Biochemist: The target is an acetyltransferase from Bacillales: MQIKKGTNKFYVGEDENNFLAQMTYVPSGEGMIIIDHTEVSDELRGQHVGKDLVEAGVTYARENNLKIVPLCPFAKSVFDKTPEYEDVLKN

The starting nanobody, numbered sequentially along its chain, is: EVQLVESGGGLVQPGGSLTLSCAASGFSIRHSRLAWYRQAPGKKRELVAFISVDGSTLYMDSVKGRFTISRDNAKNSVYLQMNSLRAEDTAVYYCAAHDIITYQTSWGQGTLVTVSS

Modelled complex:
Amino acid sequence: MQIKKGTNKFYVGEDENNFLAQMTYVPSGEGMIIIDHTEVSDELRGQHVGKDLVEAGVTYARENNLKIVPLCPFAKSVFDKTPEYEDVLKN
Amino acid sequence: EVQLVESGGGLVQPGGSLTLSCAASGFSIRHSRLAWYRQAPGKKRELVAFISVDGSTLYMDSVKGRFTISRDNAKNSVYLQMNSLRAEDTAVYYCAAHDIITYQTSWGQGTLVTVSS
């Protein structure tokens, strides 16, 4: 499943306006992004796309020296269950 | 035409309370994440409180339990209730709207909050 980067989001689909799944964030200054929304279409359920979206966000944060606030409940759940992501978790 | 206008700032003693208001015009906040930022003299502007489109909230650690952000989409407004104010809360407070459709960020002109005895 190919995860693509758009404007303040990661997504799966034809383009950032025609997607089957997305995870959006808000750049909030001071090297911080807030992940505030995740959605996955029924077509992609059971394929771990939501976890893959969060992983793409973590990779992005690592590469750009950013910290993540996982405000979205799904993203928060993934961070809570994944100790390996603590290096980019904003405390 | 797009405008955010803050109000409610002023001088308050330590331990006091203020309510900041931010009225939006020229657009509907219903499609925006809303936030309050503050900038103290000689410091960088920093996020104070954030409220998502669905109402989920985030606060910086130093204001947790003291400040409350809320939104009223029908009144096209966002609020910051500030309780138990401290000298270090002295700053210009800015309202911001981050639109989920246009990806535009709109900023207010700011309102000064001074916490001093």
């Amino acid at each position: 499943m190919q995860i693509k980067k758009g404007t303040n989001k990661f997504y799966v689909g034809e383009d950032e306006n025609n997607f089957l799944a997305q995870m959006t964030y808000v750049p909030s200054g001071e090297g911080m992004i807030i992940i505030d929304h995740t959605e996955v279409s029924d077509e992609l359920r059971g394929q771990h796309v939501g976890k893959d979206l969060v992983e793409a966000g973590v990779t992005y944060a690592r590469e750009n020296n950013l910290k993540i606030v996982p405000l979205c409940p799904f993203a928060k759940s993934v961070f809570d269950k994944t100790p390996e992501y603590e290096d980019v978790l904003k405390n | 035409e797009v405008q955010l206008v803050e109000s409610g700032g002023g001088l308050v003693q330590p331990g006091g309370s203020l309510t900041l208001s931010c009225a939006a015009s020229g657009f509907s906040i219903r499609h925006s994440r809303l936030a309050w930022y503050r900038q103290a003299p000689g410091k960088k502007r920093e996020l104070v409180a954030f409220i998502s489109v669905d109402g989920s909230t985030l606060y910086m650690d130093s204001v947790k339990g003291r400040f409350t952000i809320s939104r009223d989409n029908a009144k096209n407004s966002v609020y910051l209730q500030m309780n138990s104010l401290r000298a270090e809360d002295t700053a210009v407070y800015y309202c911001a709207a981050h639109d989920i459709i246009t990806y535009q960020t709109s900023w207010g002109q700011g309102t000064l909050v001074t916490v001093s005895s």

Structural biologist: All the structures and outcomes here are computed predictions, with nothing measured in a lab.

Biochemist: What does Arg33→Tyr + Phe50→Leu do to the nanobody?

Structural biologist: Arg33, in CDR1, forms a salt bridge with the target's Asp36, hydrogen-bonds to its Thr24 and touches its Val26. Phe50, in CDR2, rests against target Val26, Ile34 and Leu71. The pair is predicted to be very harmful. No reliable binding arrangement emerges, and neither replacement can be blamed separately.

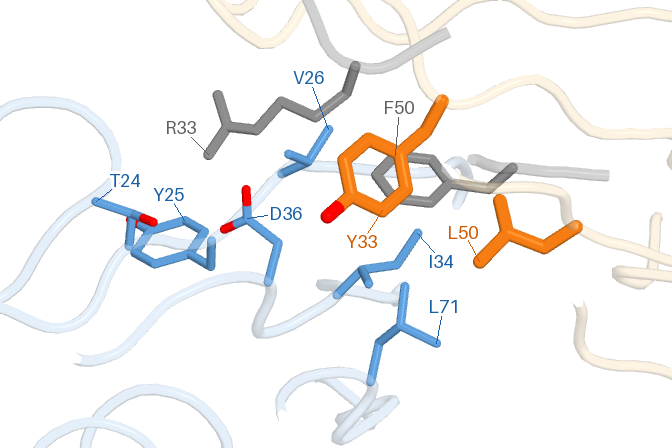
Arg33→Tyr + Phe50→Leu near target Val26, Asp36 and Leu71, with old side chains gray, new ones orange and target residues blue. Throughout, dashed lines are the polar contacts of just the one model drawn; the text follows the consensus of the predictions, so the two can differ.

Biochemist: And Phe50→Tyr + His98→Trp?

Structural biologist: Phe50 shares target Val26 with His98 of CDR3. The modelled interface deteriorates sharply, leaving the nanobody's placement uncertain. Both side chains grow, so crowding is possible.

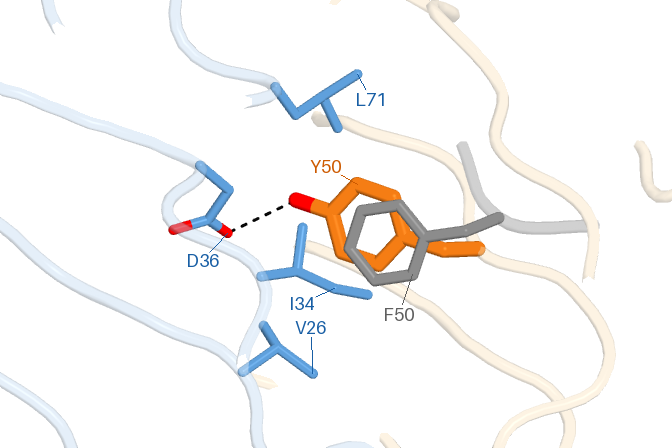
Phe50→Tyr beside target Val26, Ile34 and Leu71.

Biochemist: What about Arg30→Ser + Tyr103→Gln?

Structural biologist: CDR1's Arg30 has no lasting contact, while CDR3's Tyr103 touches the target's Thr7 and hydrogen-bonds to its Lys9. This variant is predicted to be very harmful, with no dependable complex to show why.

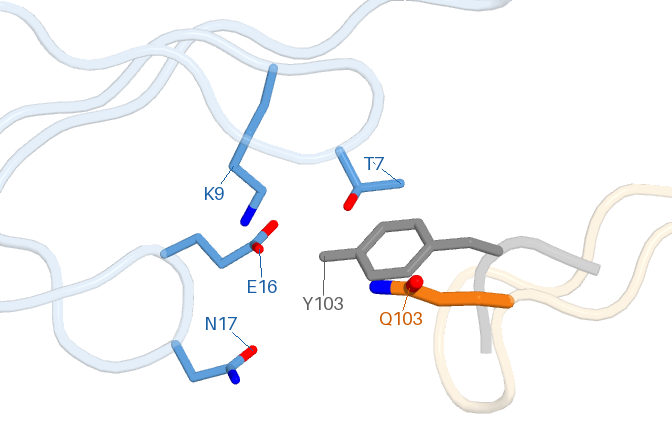
Tyr103→Gln, overlaid on the earlier pose, near target Thr7 and Lys9.

Biochemist: What happens with Arg33→Ser?

Structural biologist: It removes arginine's salt bridge to target Asp36 and its contacts with Thr24 and Val26. The modelled interface improves greatly, making this the running best. Serine hydrogen-bonds to Asp36, binder Val53 and Ile100 reach target His37, and binder Leu58 reaches target Leu71, though a framework contact with target Met32 goes. The smaller residue probably lets neighbouring loops settle closer.

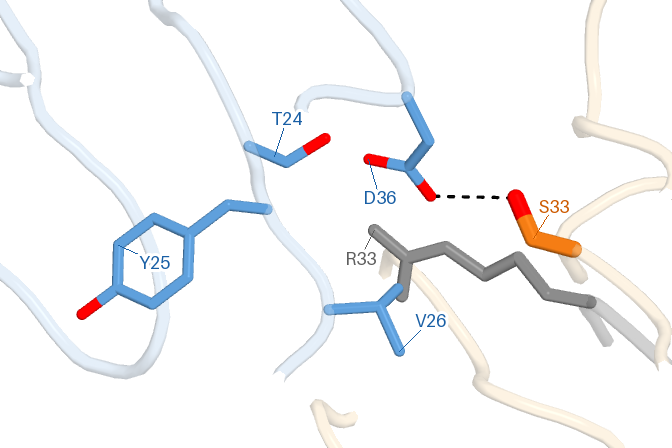
Arg33→Ser beside target Thr24, Val26 and Asp36.

Biochemist: With Ser33 kept, how does Ile100→Asn fare?

Structural biologist: Ile100, in CDR3, leans on target His37. The replacement is predicted to be harmless but brings no gain and isn't kept. Asparagine hydrogen-bonds to target Thr24 and Asp36, perhaps an even trade for the lost packing.

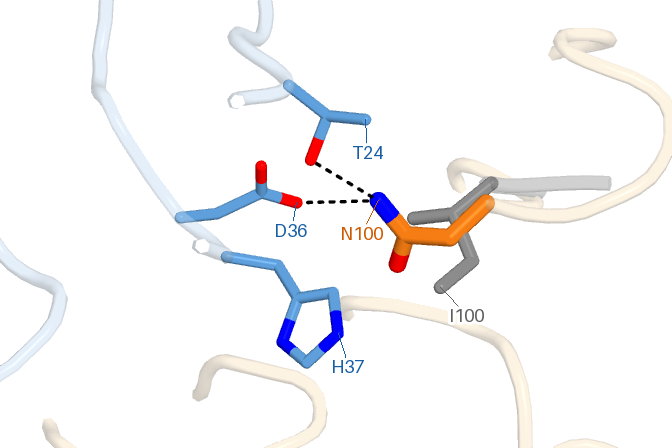
Ile100→Asn near target Thr24, Asp36 and His37.

Biochemist: And Ser52→Asn?

Structural biologist: Ser52, in CDR2, sits against target Asp36. Here the modelled interface deteriorates badly. Asparagine bonds to that residue's backbone, and the framework gains hydrogen bonds, but packing on target His37, Leu71 and Thr7 diminishes and binder Glu46 approaches the like-charged target Glu30. The longer side chain seems to shift the nanobody.

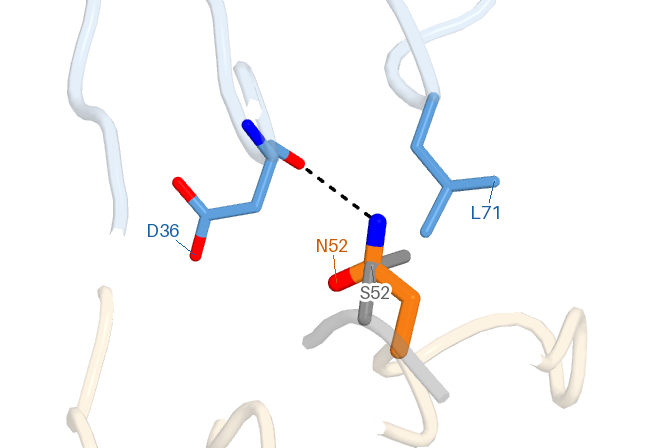
Ser52→Asn beside target Asp36 and Leu71.

Biochemist: What about Phe50→Ile?

Structural biologist: The ring now covers target Val26, Ile34, Asp36 and Leu71. Losing it is predicted to be very harmful. Isoleucine retains only Val26 and Leu71, and surrounding contacts rearrange, suggesting that this patch needs breadth as well as hydrophobicity.

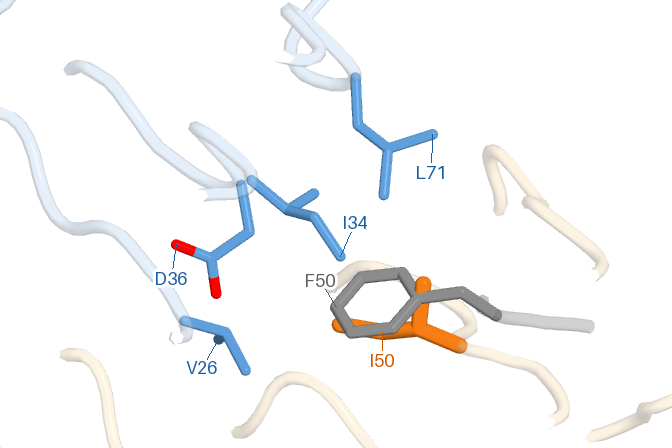
Phe50→Ile against target Val26, Ile34, Asp36 and Leu71.

Biochemist: How about Ser56→Asp + Asp99→Ser?

Structural biologist: CDR2's Ser56 touches target Leu71, and CDR3's Asp99 has no regular partner. The modelled interface improves, and both replacements join the running best. Asp56 meets target Pro73 as well as Leu71, while Ser99 stays unengaged. That extra contact may help, but either replacement could be responsible.

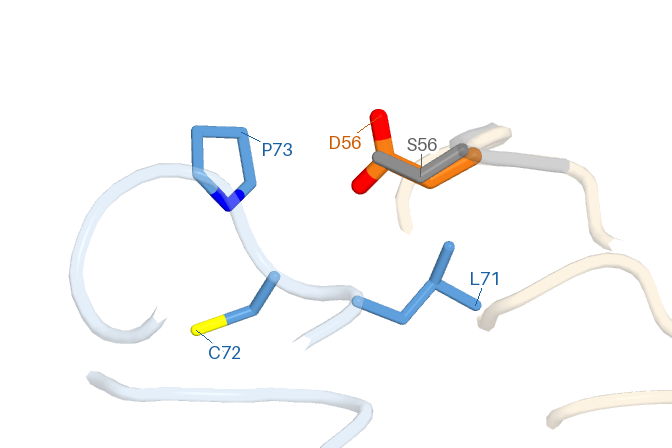
Ser56→Asp beside target Leu71, Cys72 and Pro73.

Biochemist: What does Tyr103→Trp do?

Structural biologist: Tyrosine here lies against target Thr7, Lys9 and Glu16, hydrogen-bonding to Lys9, Asn17 and the Glu16 backbone. Tryptophan is predicted to be harmful. It still touches Thr7 and Lys9 but makes none of those bonds, so it may add bulk without polar compensation.

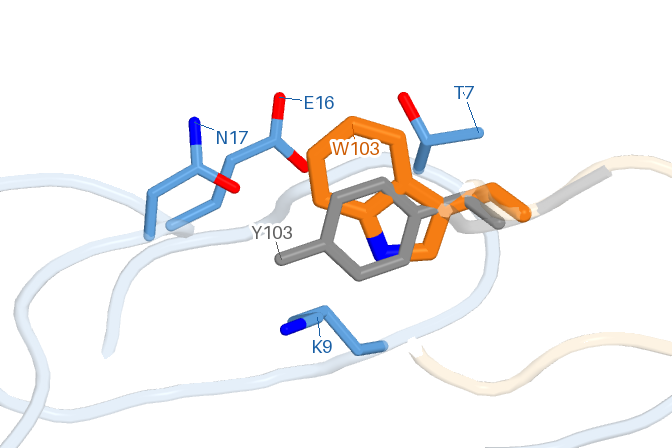
Tyr103→Trp near target Thr7, Lys9, Glu16 and Asn17.

Biochemist: And Leu58→Glu?

Structural biologist: Leu58, in CDR2, nestles against target Ile34, Val69 and Leu71. The modelled interface deteriorates severely. Glutamate finds no stable contact, and binder Tyr103 loses target Glu16. Burying a charge on this greasy patch is probably too costly.

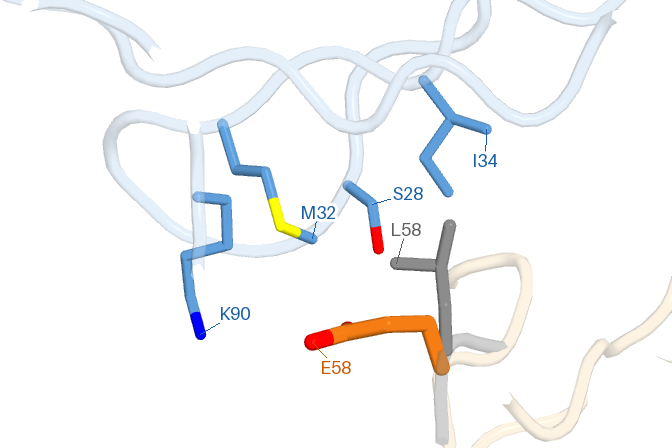
Leu58→Glu, with the old binder overlaid on the new pose, near target Met32 and Ile34.

Biochemist: What of Ser33→Met + Ile101→Val?

Structural biologist: Ser33 hydrogen-bonds to target Asp36, whereas CDR3's Ile101 has no consistent contact. Together the replacements are predicted to be very harmful, and no trustworthy placement results. Methionine's size is a plausible cause, though this variant doesn't isolate it.

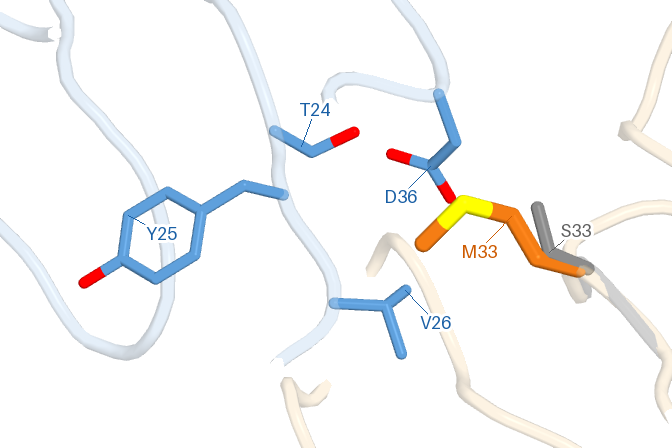
Ser33→Met, overlaid on the earlier pose, near target Thr24, Val26 and Asp36.

Biochemist: And Ser33→Asp + Leu58→Asp?

Structural biologist: The serine faces target Asp36, and the leucine covers target Ile34, Val69 and Leu71. The modelled interface deteriorates drastically, with no clear way of docking. Repulsion between aspartates, a charge on the hydrophobic patch, or both could explain it.

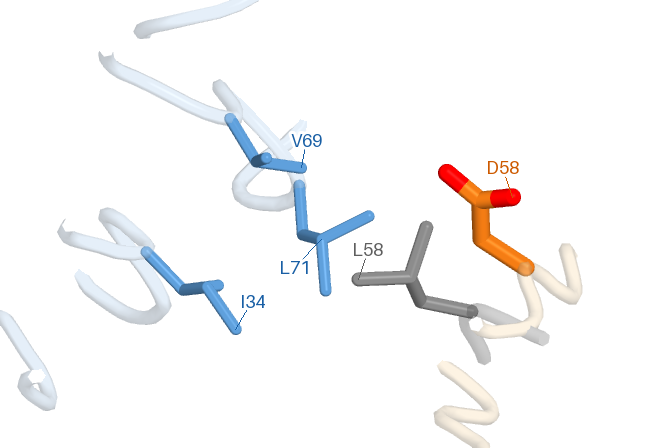
Leu58→Asp beside target Ile34, Val69 and Leu71.

Biochemist: How does Asp54→Leu + Ile100→Phe compare?

Structural biologist: CDR2's Asp54 hydrogen-bonds to target His37, and binder Ile100 touches target Thr24 and His37. The modelled interface holds about level, so the running best stands. Leucine moves to target Pro73, while phenylalanine keeps isoleucine's partners. Contacts gained and lost elsewhere may roughly cancel.

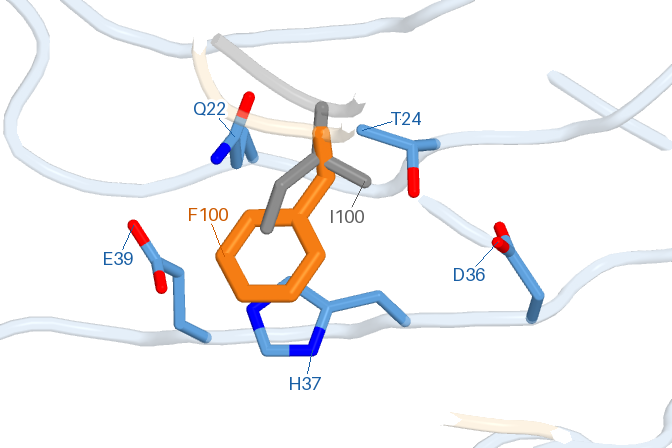
Ile100→Phe near target Thr24 and His37.

Biochemist: What about Leu58→Tyr?

Structural biologist: Leucine's partners are again target Ile34, Val69 and Leu71. This replacement is predicted to be harmless, without an advantage to carry forward. Tyrosine trades Ile34 for target Met32, and its ring apparently supplies enough nonpolar surface.

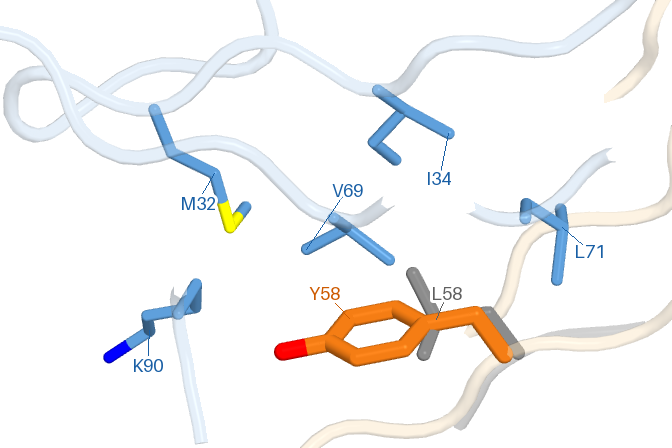
Leu58→Tyr against target Met32, Ile34, Val69 and Leu71.

Biochemist: And Tyr103→Gly?

Structural biologist: That removes the side chain contacting target Thr7, Lys9, Glu16 and Asn17. The modelled interface improves, giving a new running best. The binder's backbone now supplies hydrogen bonds: Gly103 to target Asn8, Ile100 to target Lys9 and Gln22, and Ile101 to Lys9. Glycine's small size and flexibility probably let CDR3 lie closer.

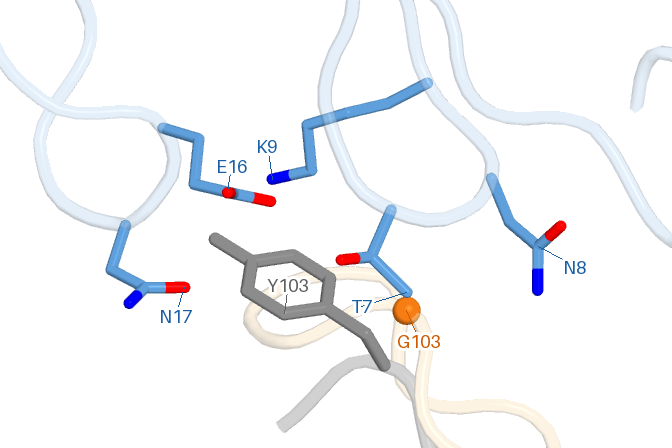
Tyr103→Gly near target Thr7, Asn8 and Lys9.

Biochemist: With Gly103 in place, what does Asp54→Arg do?

Structural biologist: Aspartate still hydrogen-bonds to target His37. Reversing its charge is predicted to be harmless, though no better, and isn't kept. Arginine has no settled partner, and binder Val53 also leaves His37, so these contacts appear dispensable.

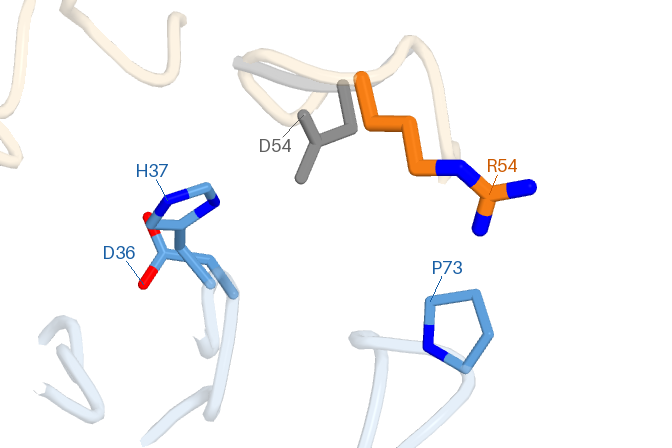
Asp54→Arg near target His37 and Pro73.

Biochemist: How about His98→Gln?

Structural biologist: Histidine rests on target Val26. The modelled interface fares about the same, so His98 stays. Glutamine keeps Val26 and bonds to the target's Asn8 and Tyr25 backbone. Possibly offsetting this, binder Ser33 loses its bond to target Asp36, and binder Asp56 leaves target Pro73.

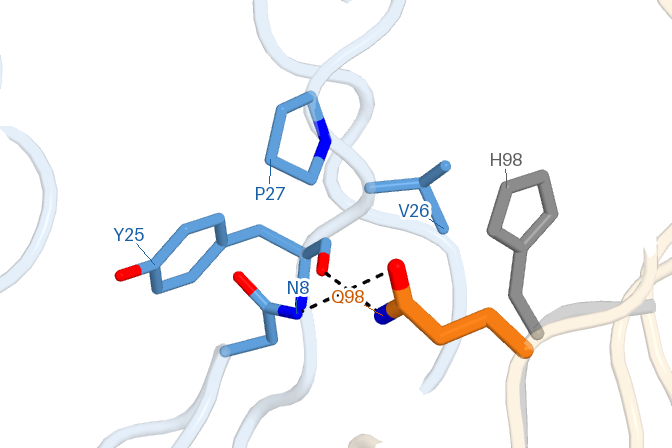
His98→Gln beside target Asn8, Tyr25 and Val26.

Biochemist: And Ser33→Phe?

Structural biologist: Serine sits against target Asp36 and hydrogen-bonds to it. Phenylalanine is predicted to be very harmful. The nanobody docks differently, with the ring on target Val69, Leu71, Lys90 and Asn91, presumably because it cannot fit the original site.

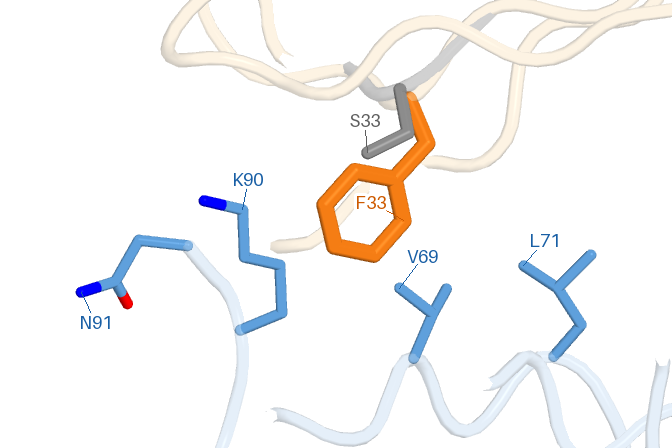
Ser33→Phe, with the old binder overlaid on the new pose, near target Val69, Leu71, Lys90 and Asn91.

Biochemist: What does Ile100→Arg do?

Structural biologist: Isoleucine touches target Thr24 and His37, and its backbone bonds to target Lys9 and Gln22. The modelled interface deteriorates. Arginine keeps only Thr24. Since asparagine and phenylalanine are tolerated in earlier variants, its length or its positive charge near Lys9 may be the trouble.

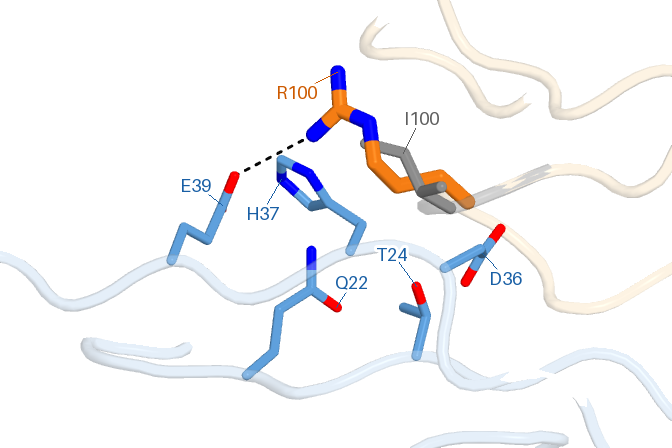
Ile100→Arg near target Gln22, Thr24 and His37.

Biochemist: Which variant ranks highest overall?

Structural biologist: The one carrying Arg33→Ser + Ser56→Asp + Asp99→Ser + Tyr103→Gly, whose modelled interface improves greatly on the start and is confidently predicted: EVQLVESGGGLVQPGGSLTLSCAASGFSIRHSSLAWYRQAPGKKRELVAFISVDGDTLYMDSVKGRFTISRDNAKNSVYLQMNSLRAEDTAVYYCAAHSIITGQTSWGQGTLVTVSS

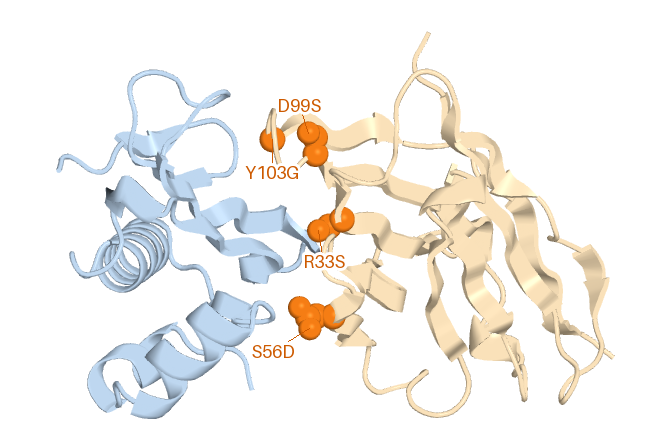
The final complex, with the target pale blue, the binder pale orange and side chains differing from the start as orange spheres.

Biochemist: So what does this target want from a binder?

Structural biologist: The predictions favor hydrophobic cover for the target's Val26, Ile34, Val69 and Leu71, supplied by phenylalanine at binder position 50 and leucine or tyrosine at 58. Beside target Asp36, they favor small serines at binder positions 33 and 52. In CDR3, glycine at 103 and an uncharged residue at 100 are preferred, with the loop's backbone bonding to target Asn8, Lys9 and Gln22. Binder Asp56 and Ser99 are supported only as a pair, while positions 54 and 98 allow some variation. The replacements to avoid in the binder are larger side chains at 33 or 52, isoleucine at 50, an acid at 58, arginine at 100 and tryptophan at 103.